Student: The target is the phage gp6-like head-tail connector protein from the Terrabacteria group.

Target sequence: MSENMLEIVKKALLIPVTENYADEELLIHIASCRQLLITTGVPREVAESNSDPLVKALIIIFVKTNFGFKSDGTVRELPKSFDVLLRQLCLVPLASEVHGAPHE

Starting nanobody sequence: QVQLVESGGGMVQPGGSLRLSCAASGFTFKTIFSSWVRRAPGKGPEWVSDILVASGSTWYADSVKGRFTISRDNAKNTLYLQMNSLKPEDTALYYCARRTLRKGGPRVHWGQGTQVTVSS

The two are predicted to dock like this:
């Protein structure tokens, strides 16, 4: 049976799968991250994957950054590692993709 | 149909500066990343810089870090490369590229290039 993204995220947060107290908030963050990927230009079928390792990592970072209440009122920001992983999801090595280069 | 037009190249002395532009037209898909790549005479393509258009995050090759700055103007759909402290080794044809991930594989859109020549 395929593991869904909510279960994956709960495991990353050390929340037992049987504990449902955070489910509504976690689902909102999962959906927000997928929409951010789509808005950035990731194809919907990739952004909606539950099995792609980079999509999983991006969602986990996004949820860990945004989940929960900050008692000190500070605004959390996504780490630079989020943009690095997003770049890896979206790019292939440029040099290997050059067709018809004027050299041989 | 996407077209990319580079401009701003020319001849400068070592230590000089140039600002390259890359104007895009006919674009119908979001671009995830934009890049500058250069090709020196007799050599293969060398990656210079990337920008993630949405966040403004930037990456540079070690050979240009600290001297070149990539930027964009999203309203004009234009990418820039500010090149300072130019060296003869920077002599090359400079291309901009926009990359999209498409169903069935990655796609790269290339411009025709603008020549930069650094010599005394």
């Amino acid at each position: 049976m395929s593991e869904n993204m909510l279960e994956i995220v709960k495991k990353a947060l050390l929340i037992p799968v049987t504990e449902n107290y955070a489910d509504e908030e976690l689902l909102i963050h999962i959906a927000s991250c997928r929409q951010l990927l789509i808005t950035t230009g990731v194809p919907r079928e990739v952004a909606e994957s539950n099995s792609d390792p980079l999509v999983k990592a991006l969602i986990i970072i996004f949820v860990k950054t945004n989940f929960g209440f900050k008692s000190d009122g500070t605004v959390r920001e996504l780490p630079k590692s989020f943009d690095v992983l997003l770049r890896q999801l979206c790019l292939v090595p440029l040099a290997s993709e050059v067709h018809g280069a004027p050299h041989e | 149909q996407v077209q990319l037009v580079e401009s701003g190249g020319g001849m400068v002395q070592p230590g000089g500066s140039l600002r390259l532009s890359c104007a895009a037209s006919g674009f119908t898909f979001k671009t995830i990343f934009s890049s500058w790549v250069r090709r020196a005479p007799g050599k293969g393509p060398e990656w210079v810089s990337d920008i993630l258009v949405a966040s403004g995050s930037t990456w540079y090759a070690d050979s240009v870090k600290g001297r070149f700055t990539i930027s964009r103007d999203n309203a004009k759909n234009t990418l820039y490369l500010q090149m300072n402290s130019l060296k003869p080794e920077d002599t090359a044809l400079y291309y901009c590229a926009r990359r999209t991930l498409r169903k069935g594989g990655p796609r790269v859109h290339w411009g025709q290039g603008t020549q930069v020549t650094v010599s005394s």

Tutor: Every structure and binding effect we discuss is a computational prediction, not a measurement.

Student: In the first round, do the binder replacements Asp50→Gln and Trp59→Tyr together affect binding?

Tutor: They seem to: predicted binding weakens. In the binder's CDR2, Asp50 forms a salt bridge with target Arg87, while Trp59 lies against target Lys80, Asp83 and Arg87. The variant has no reliable pose. Losing the charge or shrinking the ring could each be responsible, and the starting design remains the running best.

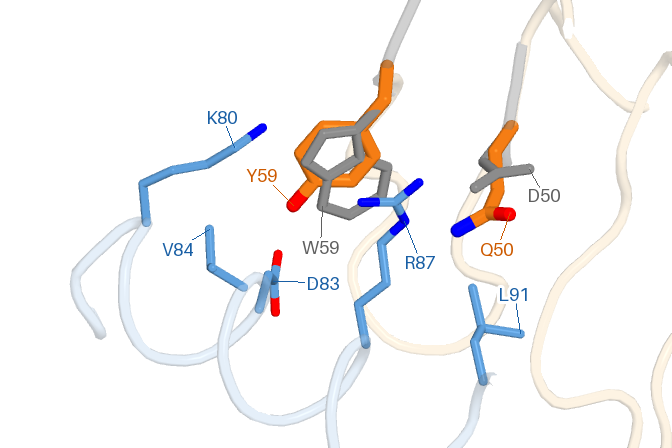
Asp50→Gln and Trp59→Tyr are overlaid on the earlier pose, with old side chains gray, new ones orange, and target residues including Lys80, Asp83 and Arg87 blue. In every panel, a dashed line is a polar contact in that particular model; a bond that most other predictions lack is treated as absent in the text.

Student: What consequence does Arg99→Tyr have?

Tutor: Modelled binding becomes weaker. Binder Arg99, in CDR3, touches target Leu91 and hydrogen-bonds to the backbone of target Val92. The variant cannot be placed confidently, but a rigid ring may be unable to reproduce that bond.

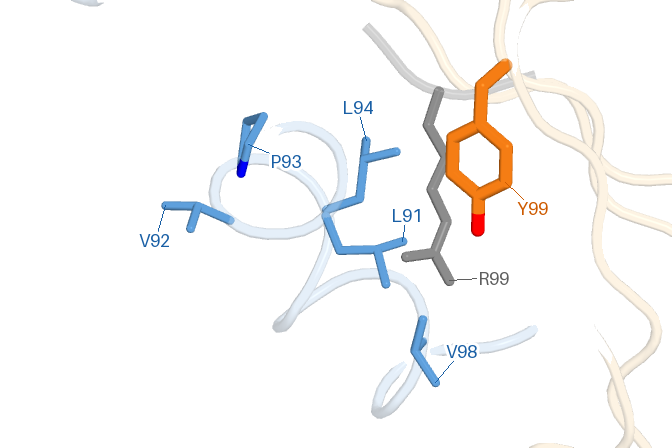
Arg99→Tyr is shown with target Leu91, Val92 and Leu94.

Student: Before I order Arg99→Ile, does it hurt binding?

Tutor: Yes, predicted binding suffers, and the pose is uncertain. Isoleucine's side chain cannot hydrogen-bond to target Val92. Together with the tyrosine result, this suggests that hydrophobic bulk is no substitute for arginine's reach and polar tip.

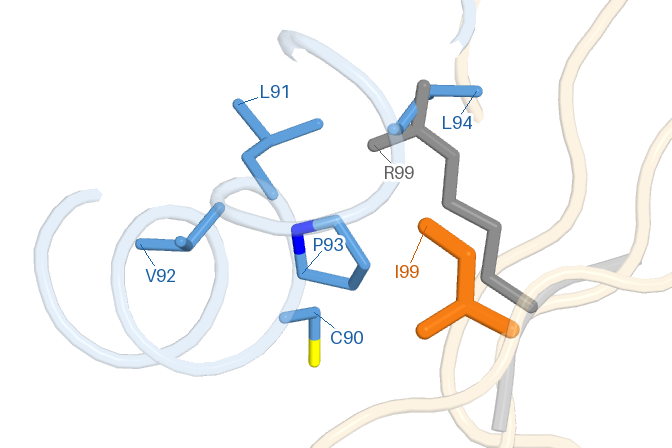
Arg99→Ile is shown with target Cys90, Leu91 and Val92.

Student: With Trp59→His, would the complex be more or less stable?

Tutor: Less stable, by prediction, with no dependable pose. Histidine is aromatic but smaller and more polar, so it probably covers less of target Lys80, Asp83 and Arg87 than tryptophan does.

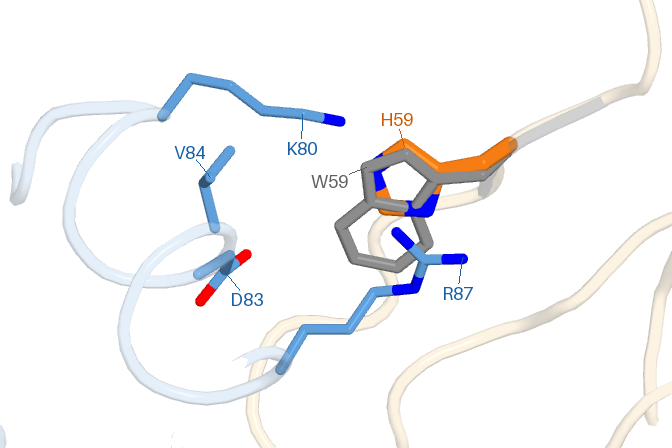
Trp59→His is overlaid on the earlier pose near target Lys80, Asp83 and Arg87.

Student: Does Leu52→Glu make the binder stick better?

Tutor: No, it makes computed binding worse. Binder Leu52, in CDR2, rests against target Asp83 and Leu86. The new arrangement is unresolved, but glutamate would plausibly repel that aspartate and pack poorly against the leucine.

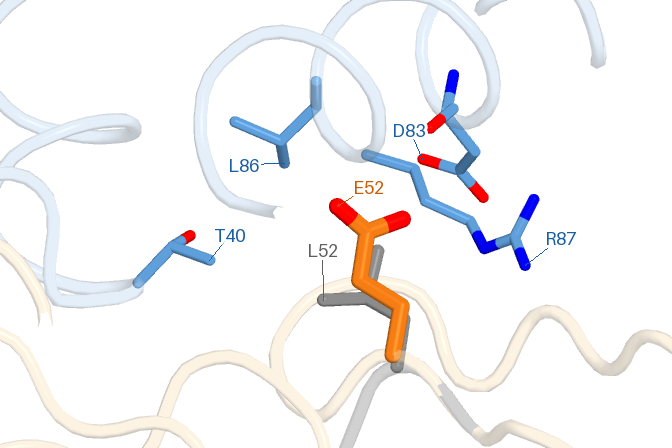
Leu52→Glu is overlaid on the earlier pose near target Asp83 and Leu86.

Student: True or false: Phe33→Lys makes a weaker binder.

Tutor: True, it is predicted to be weaker. Binder Phe33, in CDR1, covers target Leu86, Arg87, Cys90 and Leu91. No convincing pose emerges with lysine, whose positive charge probably suits neither this largely hydrophobic patch nor its arginine.

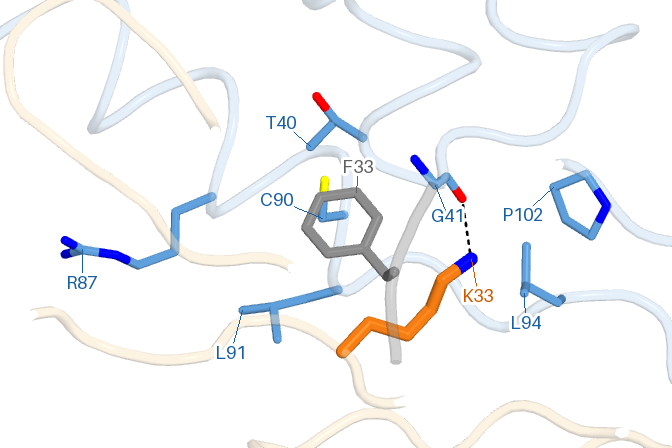
Phe33→Lys is shown with target Arg87, Cys90 and Leu91.

Student: Tell me whether Leu101→Tyr affects binding.

Tutor: It seems to: predicted binding improves. In CDR3, leucine touches target Pro43, whereas tyrosine also reaches target Val46, Leu89 and Cys90, suggesting that fuller hydrophobic coverage helps. Binder Lys30 also gains contact with target Gly41, and binder Pro106 with target Cys90. This becomes the running best.

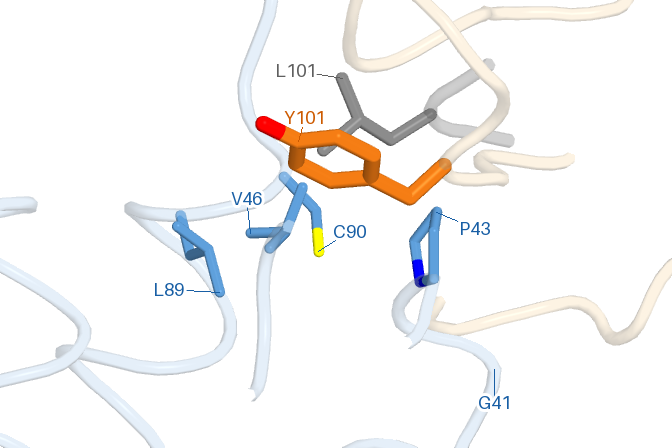
Leu101→Tyr is shown with target Pro43, Val46, Leu89 and Cys90.

Student: What does Lys30→Ser do to that design?

Tutor: Modelled binding becomes much weaker. Binder Lys30, in CDR1, hydrogen-bonds to the backbone of target Thr39 and lies along target Thr40 and Gly41. Serine is probably too short to do the same, though its placement is uncertain.

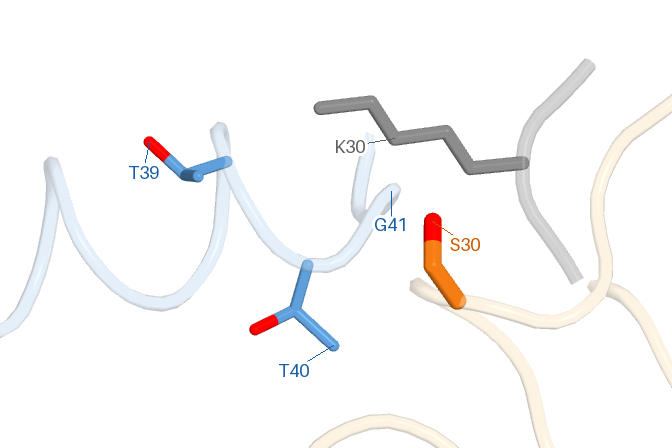
Lys30→Ser is overlaid on the earlier pose near target Thr39, Thr40 and Gly41.

Student: Would Trp59→Tyr on its own hurt binding?

Tutor: Yes, predicted binding suffers badly, leaving no reliable pose. In the running best, tryptophan spans target Lys80, Asp83, Val84 and Arg87. With both tyrosine and histidine falling short, this stretch of helix appears to need the broader ring system.

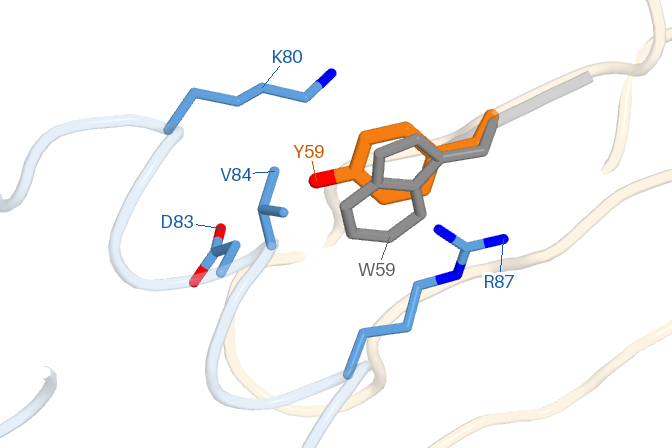
Trp59→Tyr is overlaid on the earlier pose near target Lys80, Asp83, Val84 and Arg87.

Student: Would Pro106→Ala leave the complex more or less stable?

Tutor: Less stable in the model. Binder Pro106, in CDR3, sits against target Cys90 and Val92, while alanine only grazes target Val92 and Glu97. The binder shifts, gaining some contacts, but its Lys30 loses target Thr39 and Gly41, and its Ile32 loses target Thr40. Proline's rigidity may help hold the arrangement together.

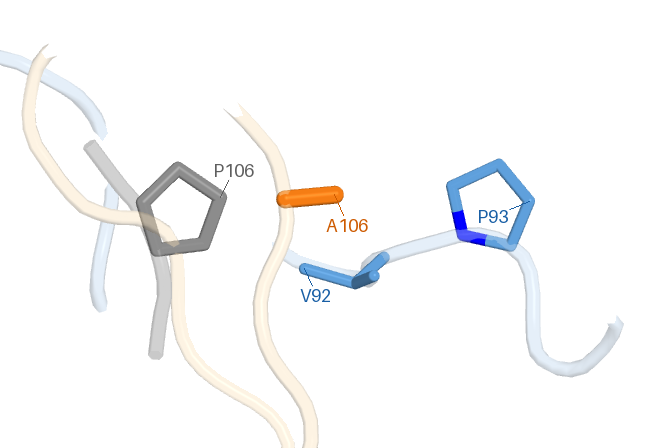
Pro106→Ala is shown near target Val92 and Pro93, with the old binder overlaid on the new pose.

Student: Do Lys30→Thr and Ser55→Asp together make the binder stick better?

Tutor: No, predicted binding is far worse, and the pose is unresolved. Threonine probably cannot reach target Thr39 as lysine does. Binder Ser55, in CDR2, hydrogen-bonds to target Asp83, which an aspartate could repel. The two effects cannot be separated here.

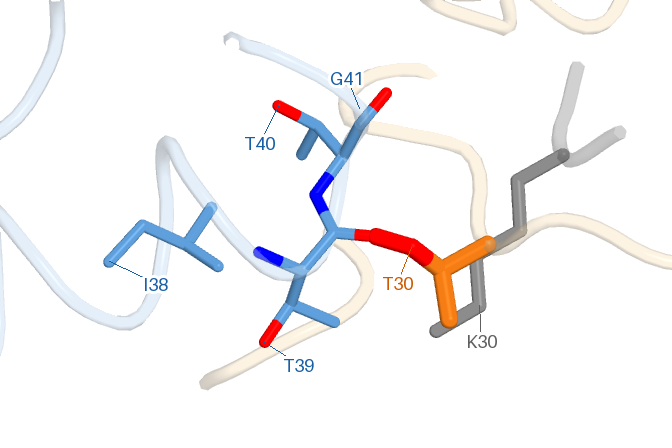
Lys30→Thr is shown with target Thr39, Thr40 and Gly41.

Student: True or false: Ala54→Ser weakens binding.

Tutor: False, computed binding becomes stronger, and the replacement joins Tyr101 in the running best. This CDR2 alanine only brushes target Thr40, and serine just brushes target Thr40 and Leu86. Such faint contacts do not explain the gain.

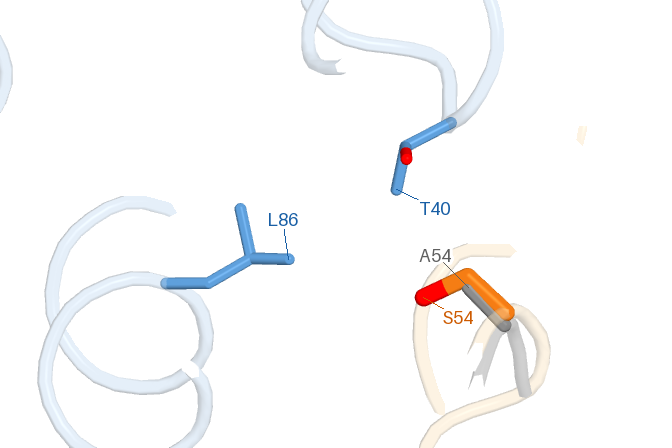
Ala54→Ser is shown with target Thr40 and Leu86.

Student: Does Ile32→Ala affect binding?

Tutor: It seems to: predicted binding weakens sharply. Binder Ile32, in CDR1, fits against target Thr40, Gly41 and Cys90, while alanine hardly reaches Thr40. Binder Lys30 also loses target Thr39 and Gly41, and binder Ser57 loses target Lys80. Isoleucine's bulk may therefore help seat other residues too.

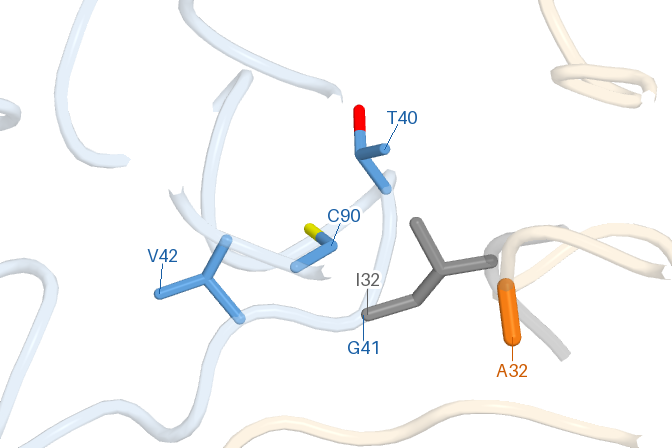
Ile32→Ala is shown with target Thr40, Gly41 and Cys90.

Student: What consequence do Phe33→Ile and Tyr101→Leu have together?

Tutor: Predicted binding becomes stronger, and both are carried forward. Binder Phe33 by now touches target Arg87 and Cys90, and isoleucine keeps only Arg87. The restored Leu101 keeps target Pro43 and Leu89, trading Val46 and Cys90 for Val42. Binder Asp50 and Ser54 also settle against target Arg87 and Thr40, respectively. Smaller hydrophobic side chains may let CDR2 sit closer, but neither replacement can take the credit alone.

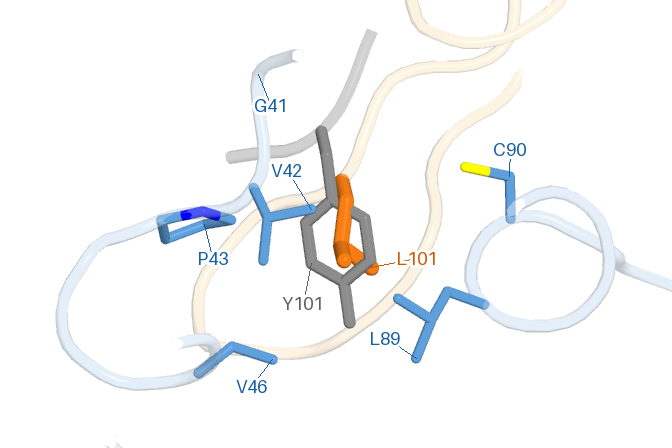
Tyr101→Leu is shown with target Val42, Pro43 and Leu89.

Student: Before Pro106→Glu goes on the order sheet, does it hurt binding?

Tutor: Yes, modelled binding suffers greatly. Proline's packing against target Cys90 and Val92 gives way to a glancing contact with target Pro93. Binder Ile32 and Ile33 gain contacts, but binder Asp50 and Leu101 lose packing against target Arg87 and Val42, respectively. A flexible, charged residue seems ill suited to this nonpolar spot.

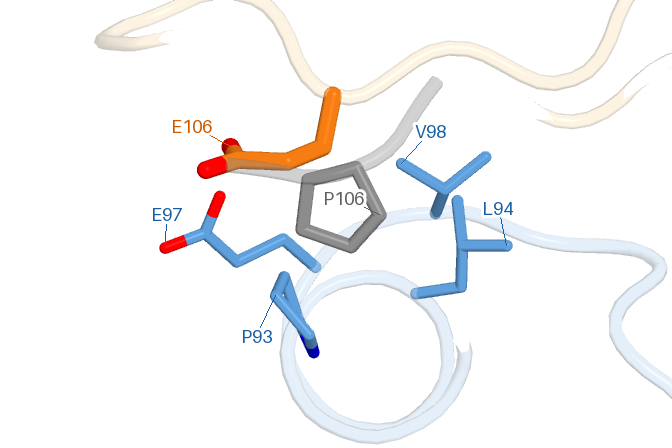
Pro106→Glu is shown near target Pro93 and Glu97, with the old binder overlaid on the new pose.

Student: If Ser57→Asp goes in, is the complex more or less stable?

Tutor: Much less stable, by prediction. Binder Ser57, in CDR2, touches target Lys80 and hydrogen-bonds to target Asp83. Aspartate gains a salt bridge with that lysine but puts its negative charge beside Asp83. The repulsion and lost hydrogen bond apparently outweigh the new attraction.

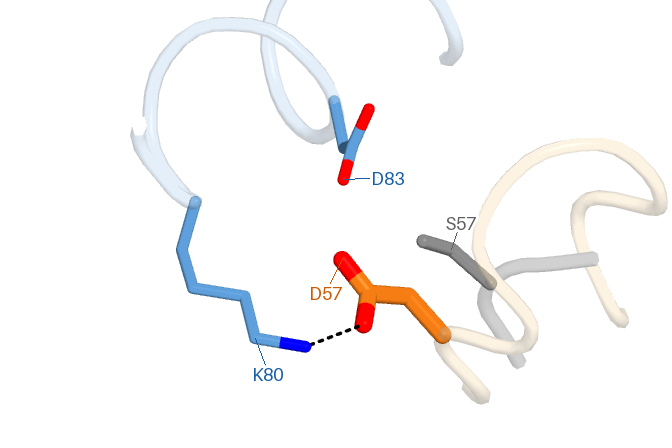
Ser57→Asp is shown with target Lys80 and Asp83.

Student: Do Leu101→Ser and Val108→Leu improve the binder's grip?

Tutor: No, they make computed binding far worse. Serine gives up target Val42, Pro43 and Leu89, merely skimming Gly41. Also in CDR3, binder Val108 rests on target Val92 and Glu97, whereas leucine scarcely meets target Val98. CDR2 loses contacts too. Lost hydrophobic packing at either position could be the cause.

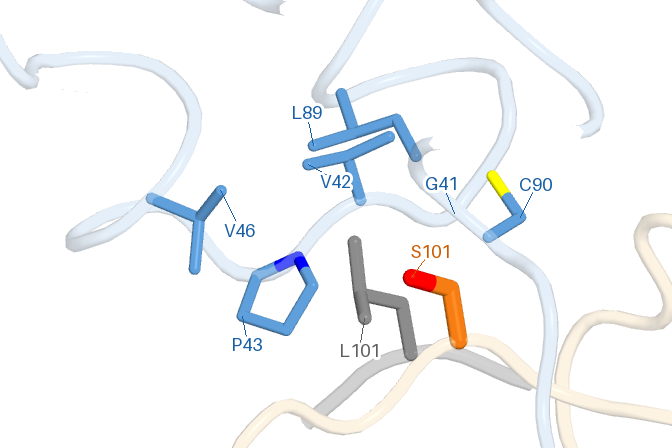
Leu101→Ser is shown with target Gly41, Val42, Pro43 and Leu89.

Student: True or false: Asp50→Ser with Leu101→Gln makes a weaker binder.

Tutor: True, it is predicted to be far weaker, with no trustworthy pose. Serine cannot keep the salt bridge to target Arg87, and glutamine would bring a polar amide to target Val42, Pro43 and Leu89. Either change, or both, may matter.

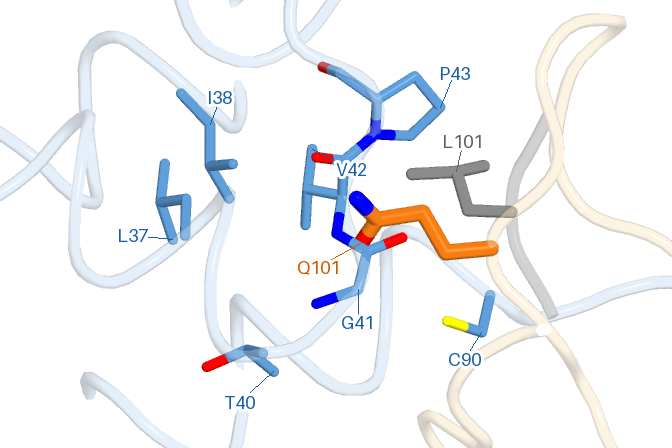
Leu101→Gln is overlaid on the earlier pose near target Val42, Pro43 and Cys90.

Student: Tell me whether Lys103→Gln affects binding.

Tutor: It doesn't appear to: predicted binding is about the same, so the running best keeps lysine. Binder Lys103, in CDR3, lightly touches target Pro43 and Glu45, while glutamine rests against Glu45. The position seems peripheral.

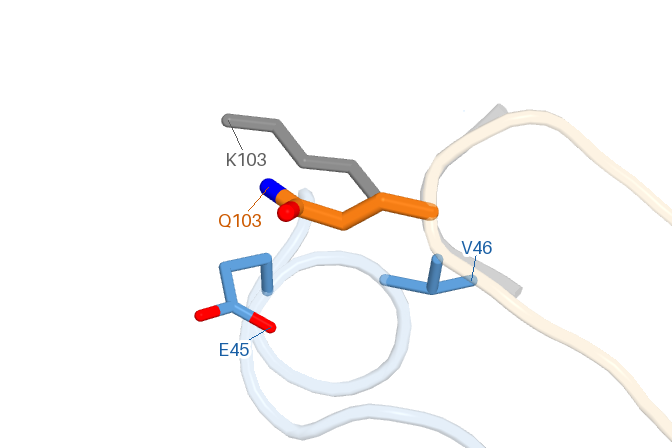
Lys103→Gln is shown with target Glu45 and Val46.

Student: Which design is best overall?

Tutor: The one carrying Phe33→Ile and Ala54→Ser, with position 101 back at leucine. Its predicted binding is far better than the starting design's, and its interface is modelled with moderate confidence.

Final sequence: QVQLVESGGGMVQPGGSLRLSCAASGFTFKTIISSWVRRAPGKGPEWVSDILVSSGSTWYADSVKGRFTISRDNAKNTLYLQMNSLKPEDTALYYCARRTLRKGGPRVHWGQGTQVTVSS

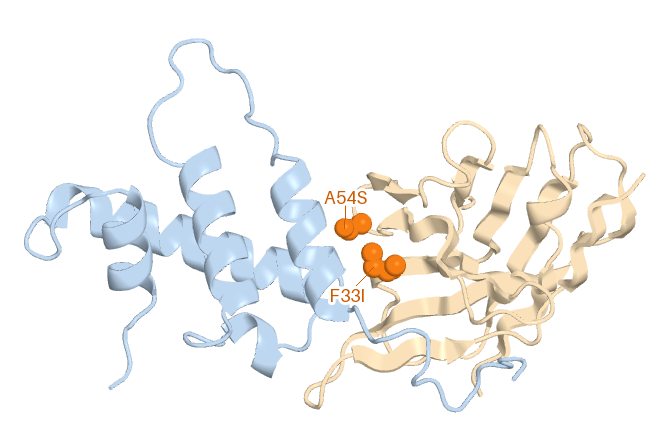
The whole final complex shows the target in pale blue and the binder in pale orange, with Phe33→Ile and Ala54→Ser as orange spheres.

Student: What does this target want from a binder?

Tutor: Along the target helix from Lys80 to Arg87, the predictions favor a broad tryptophan at binder position 59, a hydrophobic leucine at 52 and a neutral, hydrogen-bonding serine at 57. Serine is also preferred to alanine at 54, for unclear reasons. Binder Asp50 and Ser55 supply a salt bridge and a hydrogen bond, though neither is changed alone.

Around target Thr39 to Pro43 and Leu89 to Val92, they favor the binder's long Lys30, bulky Ile32, rigid Pro106 and a sizeable hydrophobic residue at 101, with leucine there and isoleucine at 33 the best pairing tried. Arginine is preferred to tyrosine or isoleucine at binder position 99, at least in the starting design.

They argue against acidic side chains near target Asp83, lysine at binder position 33, and shrinking binder residues 30, 32 or 59. Serine and glutamine at 101 also look unfavorable, although that evidence comes only from paired replacements.